Biochemist: The target is a BTB domain-containing protein from Angiostrongylus costaricensis.

Target sequence: MLIFIHSGSILLQDLTTKDISDVIQLAEKYGIPAIKTLCEQNLISRVSPTNIIEYLEFADFHQANYLYEYCFDYVTENRCEVLDTEPWAALTARNPRLSTSMLERIIRSDLSLHQ

Starting nanobody, numbered sequentially: QVQLVESGGALVQPGGSLRLSCAASGFTVSSYNMRWYRQAPGKEREWVAGMHRILGVTSYEDSVKGRFTISRDDARNTVYLQMNSLKPEDTAVYYCNVYLSPDYWGQGTQVTVSS

Structure prediction before any mutation:
């Protein structure tokens, strides 16, 4: 609860994704969705080419919808830089359902704009 | 129909301020990633600022950070670019952009910074 009282972005700034995972689990246990949102905002501010796959998996695991949607837009707009990489290939190997659902959604999004 | 109409461009002195508007129709600005680009004479169009549909996260090109602010008025379906501490190198045609597969662009508004 101390994180909620202080500026959340400052207190979360140096936390690892493991630490943020622990904070989200506590927020869910005690029914405090605002804390989960602050965690997602913090991770969104860190998204980069080097962590996009890690953050996508994090969002999927935690059902962190803001982060997931942000990662989806990132992959959609940077698909050449993301999909042709070893981290993406590794994601496909270990979690083919997630990688397939991302690709299907990108395709469906493109098709729906033609209607 | 998707339409973007920029306005507010003017001739201003160095150090001055301007606010650009991008009135949108055919879609809801809060549901999509909205961006400002600019094109100086003889140069390629370059990204300036963006506002993400997720949580309204803003981002800026390094040369405008701290001087420019993107904002949004959902009731008027309009995106703004507040430009402060203007420099001659900010002289360009400014374009509003949205990606709806394909990209849509306004006609642009001319900003000229000269003494």
């Amino acid at each position: 609860m101390l994180i909620f009282i202080h500026s959340g972005s400052i207190l979360l700034q140096d936390l690892t994704t493991k630490d943020i995972s622990d904070v989200i689990q506590l927020a869910e246990k005690y029914g405090i969705p605002a804390i989960k949102t602050l965690c997602e905002q913090n991770l969104i501010s860190r998204v980069s080419p080097t962590n996009i796959i890690e953050y996508l998996e994090f969002a999927d695991f935690h059902q962190a919808n803001y982060l997931y949607e942000y990662c989806f837009d990132y992959v959609t707009e940077n698909r050449c830089e993301v999909l042709d990489t070893e981290p993406w290939a590794a994601l496909t190997a270990r979690n083919p359902r997630l990688s397939t659902s991302m690709l299907e959604r990108i395709i469906r999004s493109d098709l729906s704009l033609h209607q | 129909q998707v339409q973007l109409v920029e306005s507010g461009g003017a001739l201003v002195q160095p150090g001055g301020s301007l606010r650009l508007s991008c009135a949108a129709s055919g879609f809801t600005v809060s549901s999509y990633n909205m961006r400002w680009y600019r094109q100086a004479p003889g140069k390629e169009r370059e990204w300036v600022a963006g506002m993400h549909r997720i949580l309204g996260v803003t981002s800026y090109e390094d040369s405008v950070k701290g001087r420019f602010t993107i904002s949004r008025d959902d009731a008027r379906n309009t995106v703004y670019l507040q430009m402060n501490s203007l420099k001659p190198e900010d002289t360009a045609v400014y374009y509003c952009n949205v990606y709806l597969s394909p990209d849509y662009w306004g006609q642009g508004t001319q900003v000229t910074v000269s003494s």

Structural biologist: Every structure and effect discussed here is a model's prediction, plausible but unverified by experiment.

Biochemist: The first mutant combines L55Q in CDR2 with S101N in CDR3. L55 rests against the target's Q41 and Y66, and S101 against its L113. What happens?

Structural biologist: Predicted affinity falls sharply, and the model cannot place the nanobody reliably. A polar glutamine may suit Y66 poorly, but either replacement could be responsible.

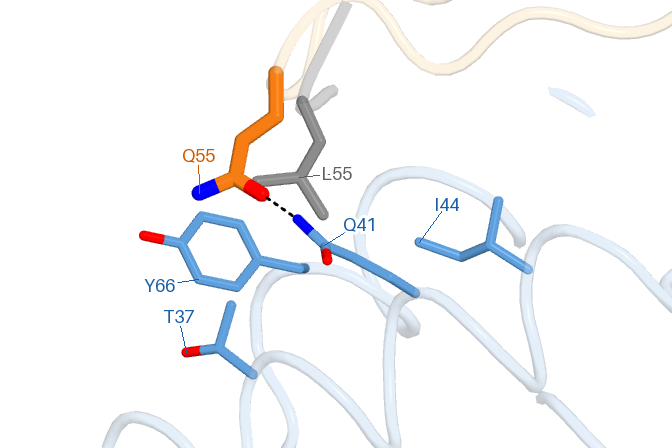
L55Q beside target T37, Q41, I44 and Y66, with the old side chain gray, the new one orange and the target's residues blue. Each close-up shows one of several predicted models, with close polar atoms joined by dashes; the text follows the consensus of the predictions, so the two can differ.

Biochemist: What about L55P alone, at that same contact with Q41 and Y66?

Structural biologist: It is expected to be a much weaker binder, with no dependable pose. Proline probably lacks leucine's reach and may distort the loop.

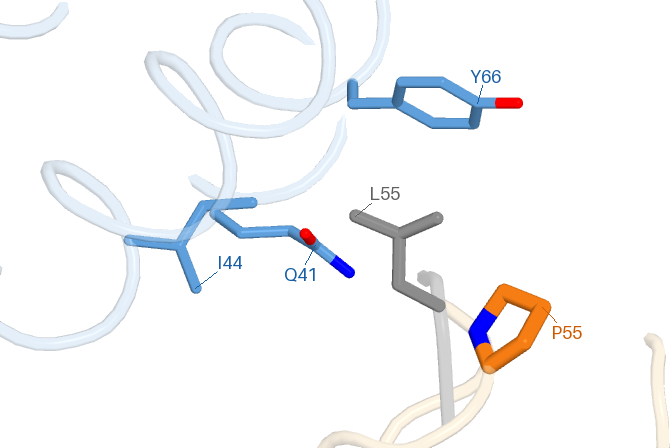
L55P, overlaid on the earlier pose, near target Q41, I44 and Y66.

Biochemist: R53 in CDR2 forms salt bridges with the target's E69 and D73, though it also lies near the target's positive R105. How does R53G fare?

Structural biologist: The modelled interaction gets far weaker, and the placement becomes uncertain. Glycine cannot pair with either acid, which likely outweighs any relief from repulsion.

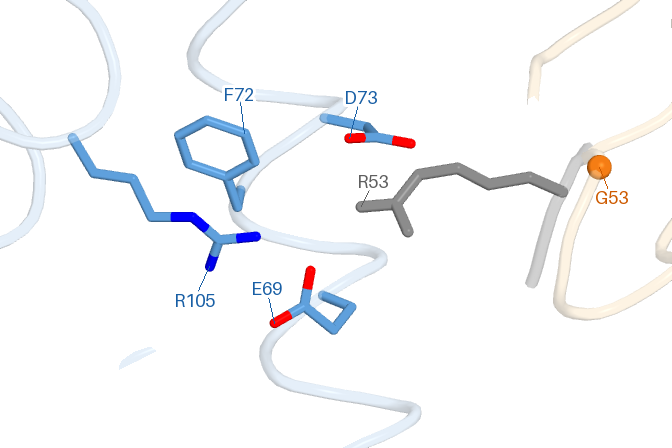
R53G, overlaid on the earlier pose, near target E69, D73 and R105.

Biochemist: Take Y32R in CDR1 with L100F in CDR3. Y32 has no consistent contact, and L100 only grazes the target's L113.

Structural biologist: Predicted affinity rises, making this the running best. F100 lies against L113, which R32 just brushes and the binder's S101 no longer presses on. The binder's Y99 now meets target E77 and hydrogen-bonds to R79. The larger hydrophobic ring may help, though neither replacement is tested alone.

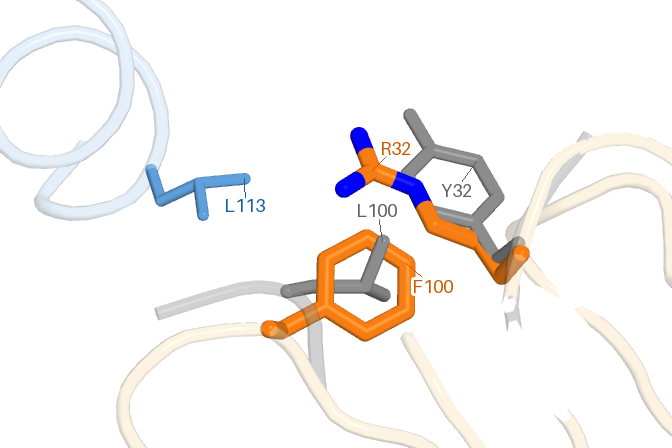
L100F and Y32R with target L113.

Biochemist: On that background, what does N33K do? N33 in CDR1 hydrogen-bonds to the target's D73 and E77.

Structural biologist: It is predicted to impair binding severely. K33 forms a salt bridge with E77, but the D73 bond goes, as do the binder's R35 bridge to E77 and Y99 bond to R79. Lysine seems to compete for an acid that already has a partner.

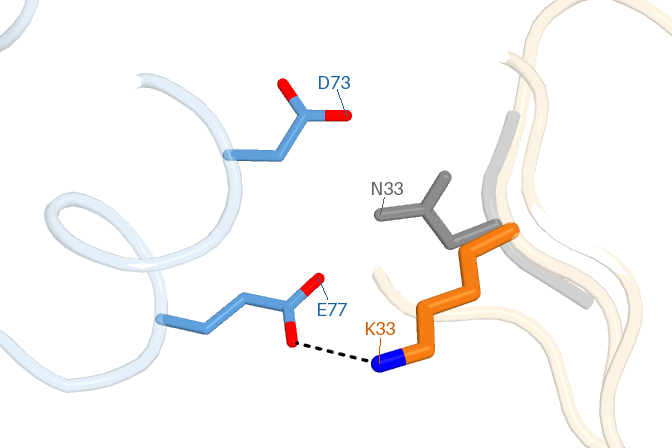
N33K with target D73 and E77.

Biochemist: Could R53Y put a ring where arginine pairs with target E69 and D73?

Structural biologist: Predicted affinity drops steeply, and no convincing pose emerges. Tyrosine offers bulk and a hydroxyl, but presumably these acids need a positive charge.

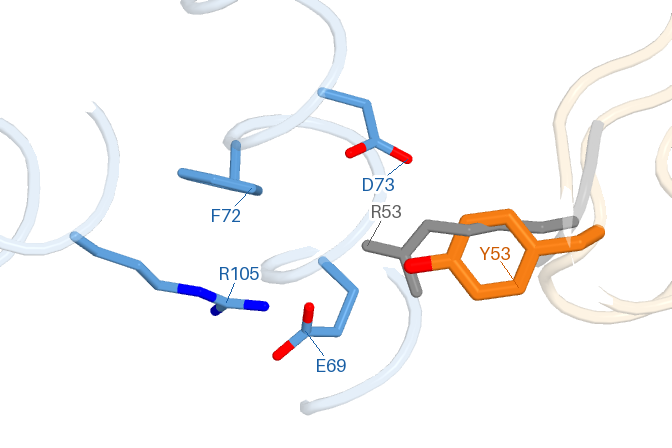
R53Y among target E69, F72, D73 and R105.

Biochemist: R53K keeps the charge facing those acids. It comes with F100P, replacing the ring against target L113.

Structural biologist: This mutant is also expected to bind far more weakly, and its position is unresolved. Lysine may span two acids less well than arginine, or proline may disrupt CDR3; the pair cannot tell us which.

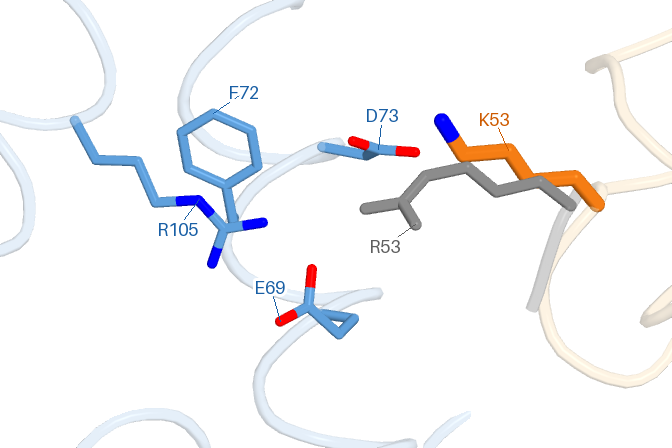
R53K near target E69, D73 and R105.

Biochemist: And R53I with L55H? In the running best, R53 bridges target E69 and D73, while L55 contacts T37, Q41 and Y66.

Structural biologist: The modelled interaction weakens greatly, leaving no trustworthy arrangement. Losing the charge could suffice, as with the other replacements at 53, so histidine's own effect is unclear.

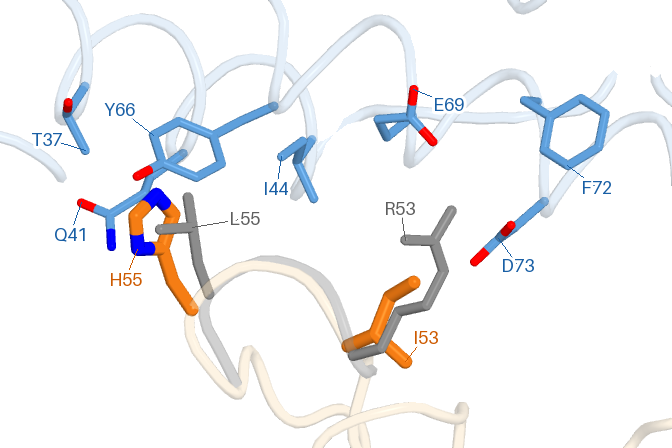
L55H and R53I, overlaid on the earlier pose, near target Q41, Y66, E69 and D73.

Biochemist: L55W enlarges the side chain against target T37, Q41 and Y66. It is paired with P102V, at a CDR3 position without lasting contact.

Structural biologist: Predicted affinity falls a long way. W55 keeps those neighbors and adds target E40 and I44, while the binder's S101 settles against L113 and V102 skims it. The added contacts don't explain the loss; tryptophan might crowd the site, or the loop might need its proline.

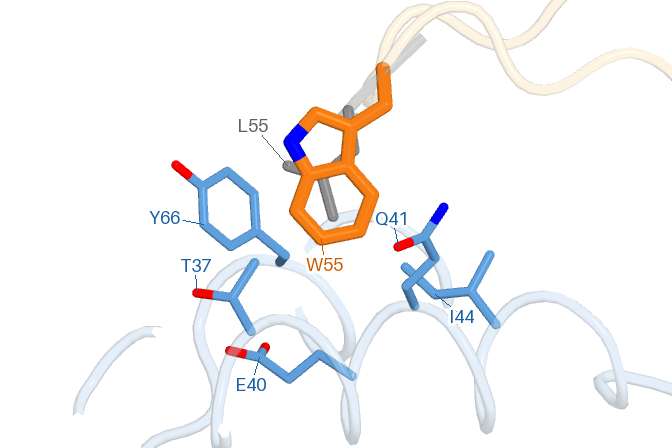
L55W with target T37, E40, Q41, I44 and Y66.

Biochemist: How about N33H, where asparagine bonds to target D73 and E77?

Structural biologist: Predicted affinity is essentially unchanged, so N33 stays. Histidine hydrogen-bonds to E77 and leans on it, perhaps offsetting the lost D73 bond without displacing neighbors as lysine seems to.

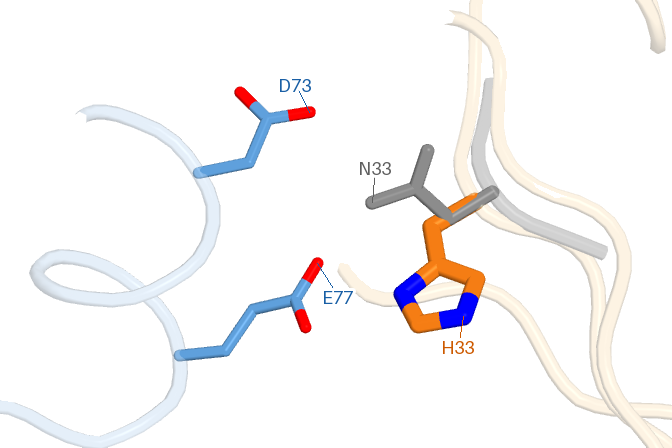
N33H with target D73 and E77.

Biochemist: H52 in CDR2 sits against the target's Y70 and D73, and hydrogen-bonds to the latter. What follows from H52F?

Structural biologist: It is predicted to improve binding and joins the running best. F52 gives up D73 and nestles against I44 and Y70. The binder's I54 also reaches I44, and its V57 gains Q41 and S45. A nonpolar ring apparently seats CDR2 more snugly on this hydrophobic patch.

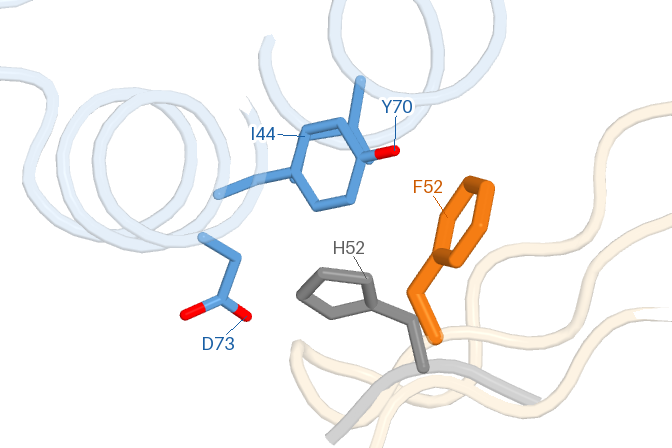
H52F with target I44, Y70 and D73.

Biochemist: S101 now only brushes the target's D110, L113 and H114. Does S101T matter?

Structural biologist: The modelled interaction gets much weaker. T101 makes similar light contacts, plus one with R79, yet in CDR2, F52 and I54 lose target I44 and V57 loses Q41. The branched side chain may tilt the nanobody, though the local contacts offer little explanation.

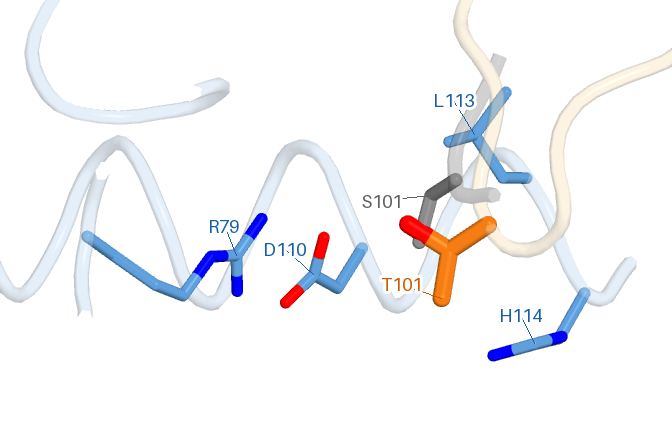
S101T with target R79, D110, L113 and H114.

Biochemist: Consider N33R with Y99R. N33 bonds to target D73 and E77; Y99 in CDR3 lies on T76 and E77 and bonds to R79.

Structural biologist: Expect a far weaker binder, which the model cannot dock with confidence. R33 may compete for E77, and R99 may repel R79, but their effects aren't separable.

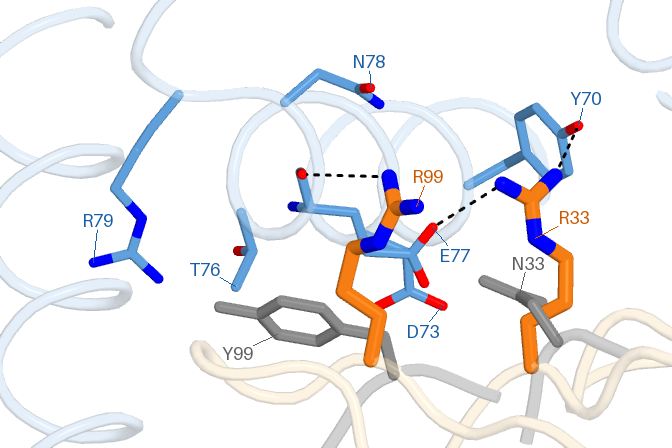
N33R and Y99R near target D73, T76, E77 and R79.

Biochemist: F52L keeps a hydrophobic residue where phenylalanine meets target I44 and Y70. Is that enough?

Structural biologist: No, predicted affinity falls heavily. L52 retains only Y70, the binder's I54 loses I44 and Y70, and V57 loses Q41, although Y99 gains a bond to the target's T76 backbone. The broad ring probably supports the surrounding packing.

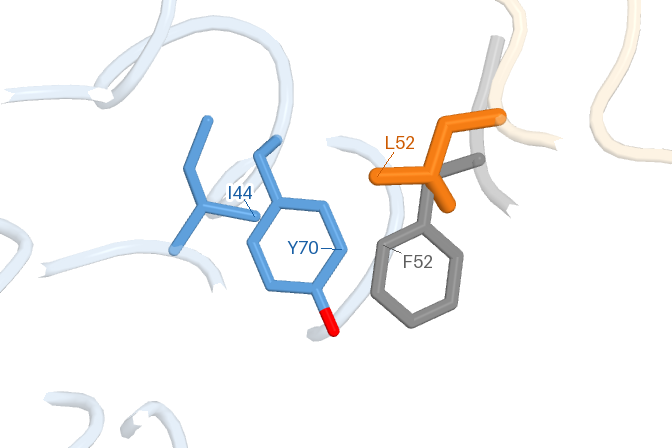
F52L with target I44 and Y70.

Biochemist: What of R35Q with S101R? R35 in CDR1 bonds to target Y70 and pairs with E77, while S101 lightly touches D110, L113 and H114.

Structural biologist: Together they are predicted to impair binding greatly, and the pose is in doubt. Glutamine cannot make the salt bridge, and arginine may be too bulky at 101; either could account for it.

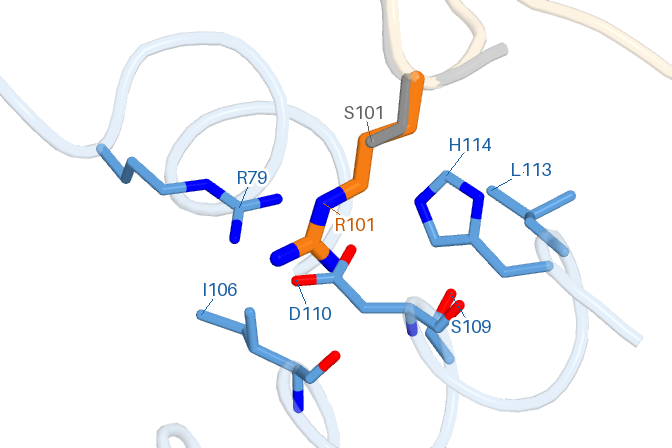
S101R, overlaid on the earlier pose, near target R79, D110, L113 and H114.

Biochemist: S59 in CDR2 rests on the target's S45 and hydrogen-bonds to its backbone. What does S59L bring?

Structural biologist: A much weaker modelled interaction. L59 still touches S45 but loses the bond, while the binder's F52 and I54 leave I44, and V57 leaves Q41. The small hydroxyl likely pins this edge of the loop.

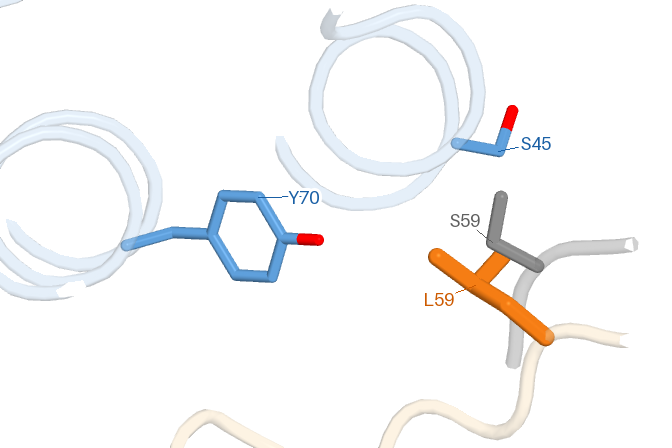
S59L with target S45 and Y70.

Biochemist: Another mutant combines S101G and D103Y in CDR3. S101 skims target D110, L113 and H114, and D103 has no regular partner.

Structural biologist: It is expected to be a stronger binder and becomes the running best. Y103 lies against target E77 and bonds to its backbone, while G101 just brushes L113. Swapping an acid for a ring near E77 may help, as may glycine's flexibility, but the credit can't be divided.

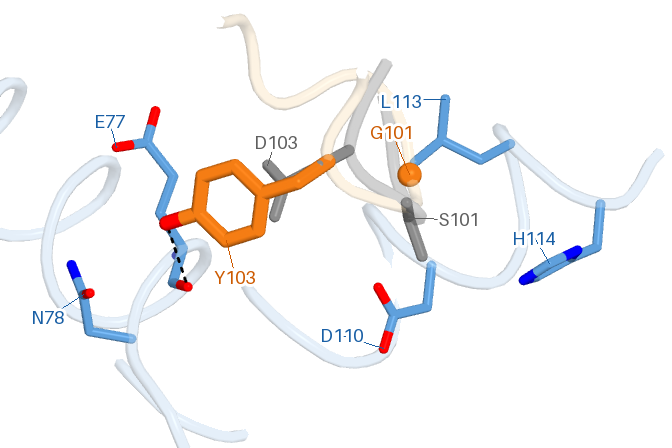
D103Y and S101G with target E77, D110, L113 and H114.

Biochemist: And T58Y with S59N in CDR2? T58 makes glancing contact with target S45, whose backbone S59 bonds to.

Structural biologist: Predicted affinity falls substantially. Y58 finds no stable partner, and N59 touches S45 without the bond. The binder's R35 loses its bond to Y70, and I54 loses I44 and Y70. This fits a need for serine at 59, though Y58 may contribute.

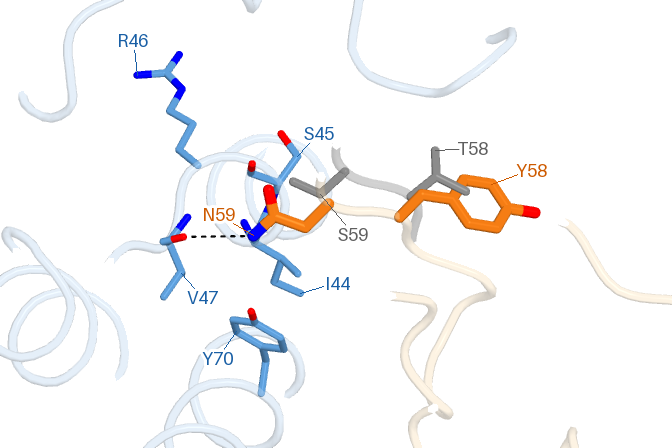
S59N and T58Y near target I44, S45 and Y70.

Biochemist: Which design comes out best overall?

Structural biologist: The one carrying Y32R, H52F, L100F, S101G and D103Y. It is expected to bind far more strongly than the starting nanobody, and its interface is modelled with confidence.

Final sequence: QVQLVESGGALVQPGGSLRLSCAASGFTVSSRNMRWYRQAPGKEREWVAGMFRILGVTSYEDSVKGRFTISRDDARNTVYLQMNSLKPEDTAVYYCNVYFGPYYWGQGTQVTVSS

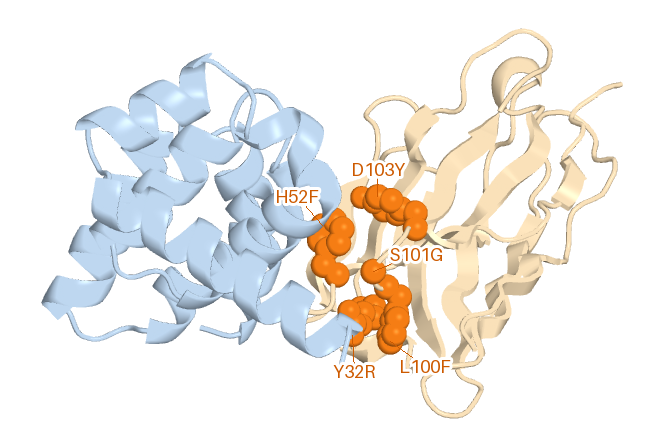
The final complex, with the target pale blue, the binder pale orange and side chains differing from the start as orange spheres.

Biochemist: So what does this target want from a binder?

Structural biologist: The predictions favor hydrophobic CDR2 side chains on the target's helical patch around Q41, I44, Y66 and Y70: phenylalanine at 52 and leucine at 55, alongside I54 and V57, with serine at 59 bonding to the target's S45 backbone.

For the target's acids E69, D73 and E77, they favor arginines at binder positions 53 and 35, and asparagine or histidine at 33. In CDR3, the best design has tyrosines at 99 and 103 against E77, phenylalanine at 100 and glycine at 101, though these choices are not individually isolated.

They argue against removing the charge at 53, adding a long positive side chain at 33, putting leucine at 52 or proline at 55, and enlarging 59 or 101. A new contact or salt bridge seems worthwhile only when the existing network survives it.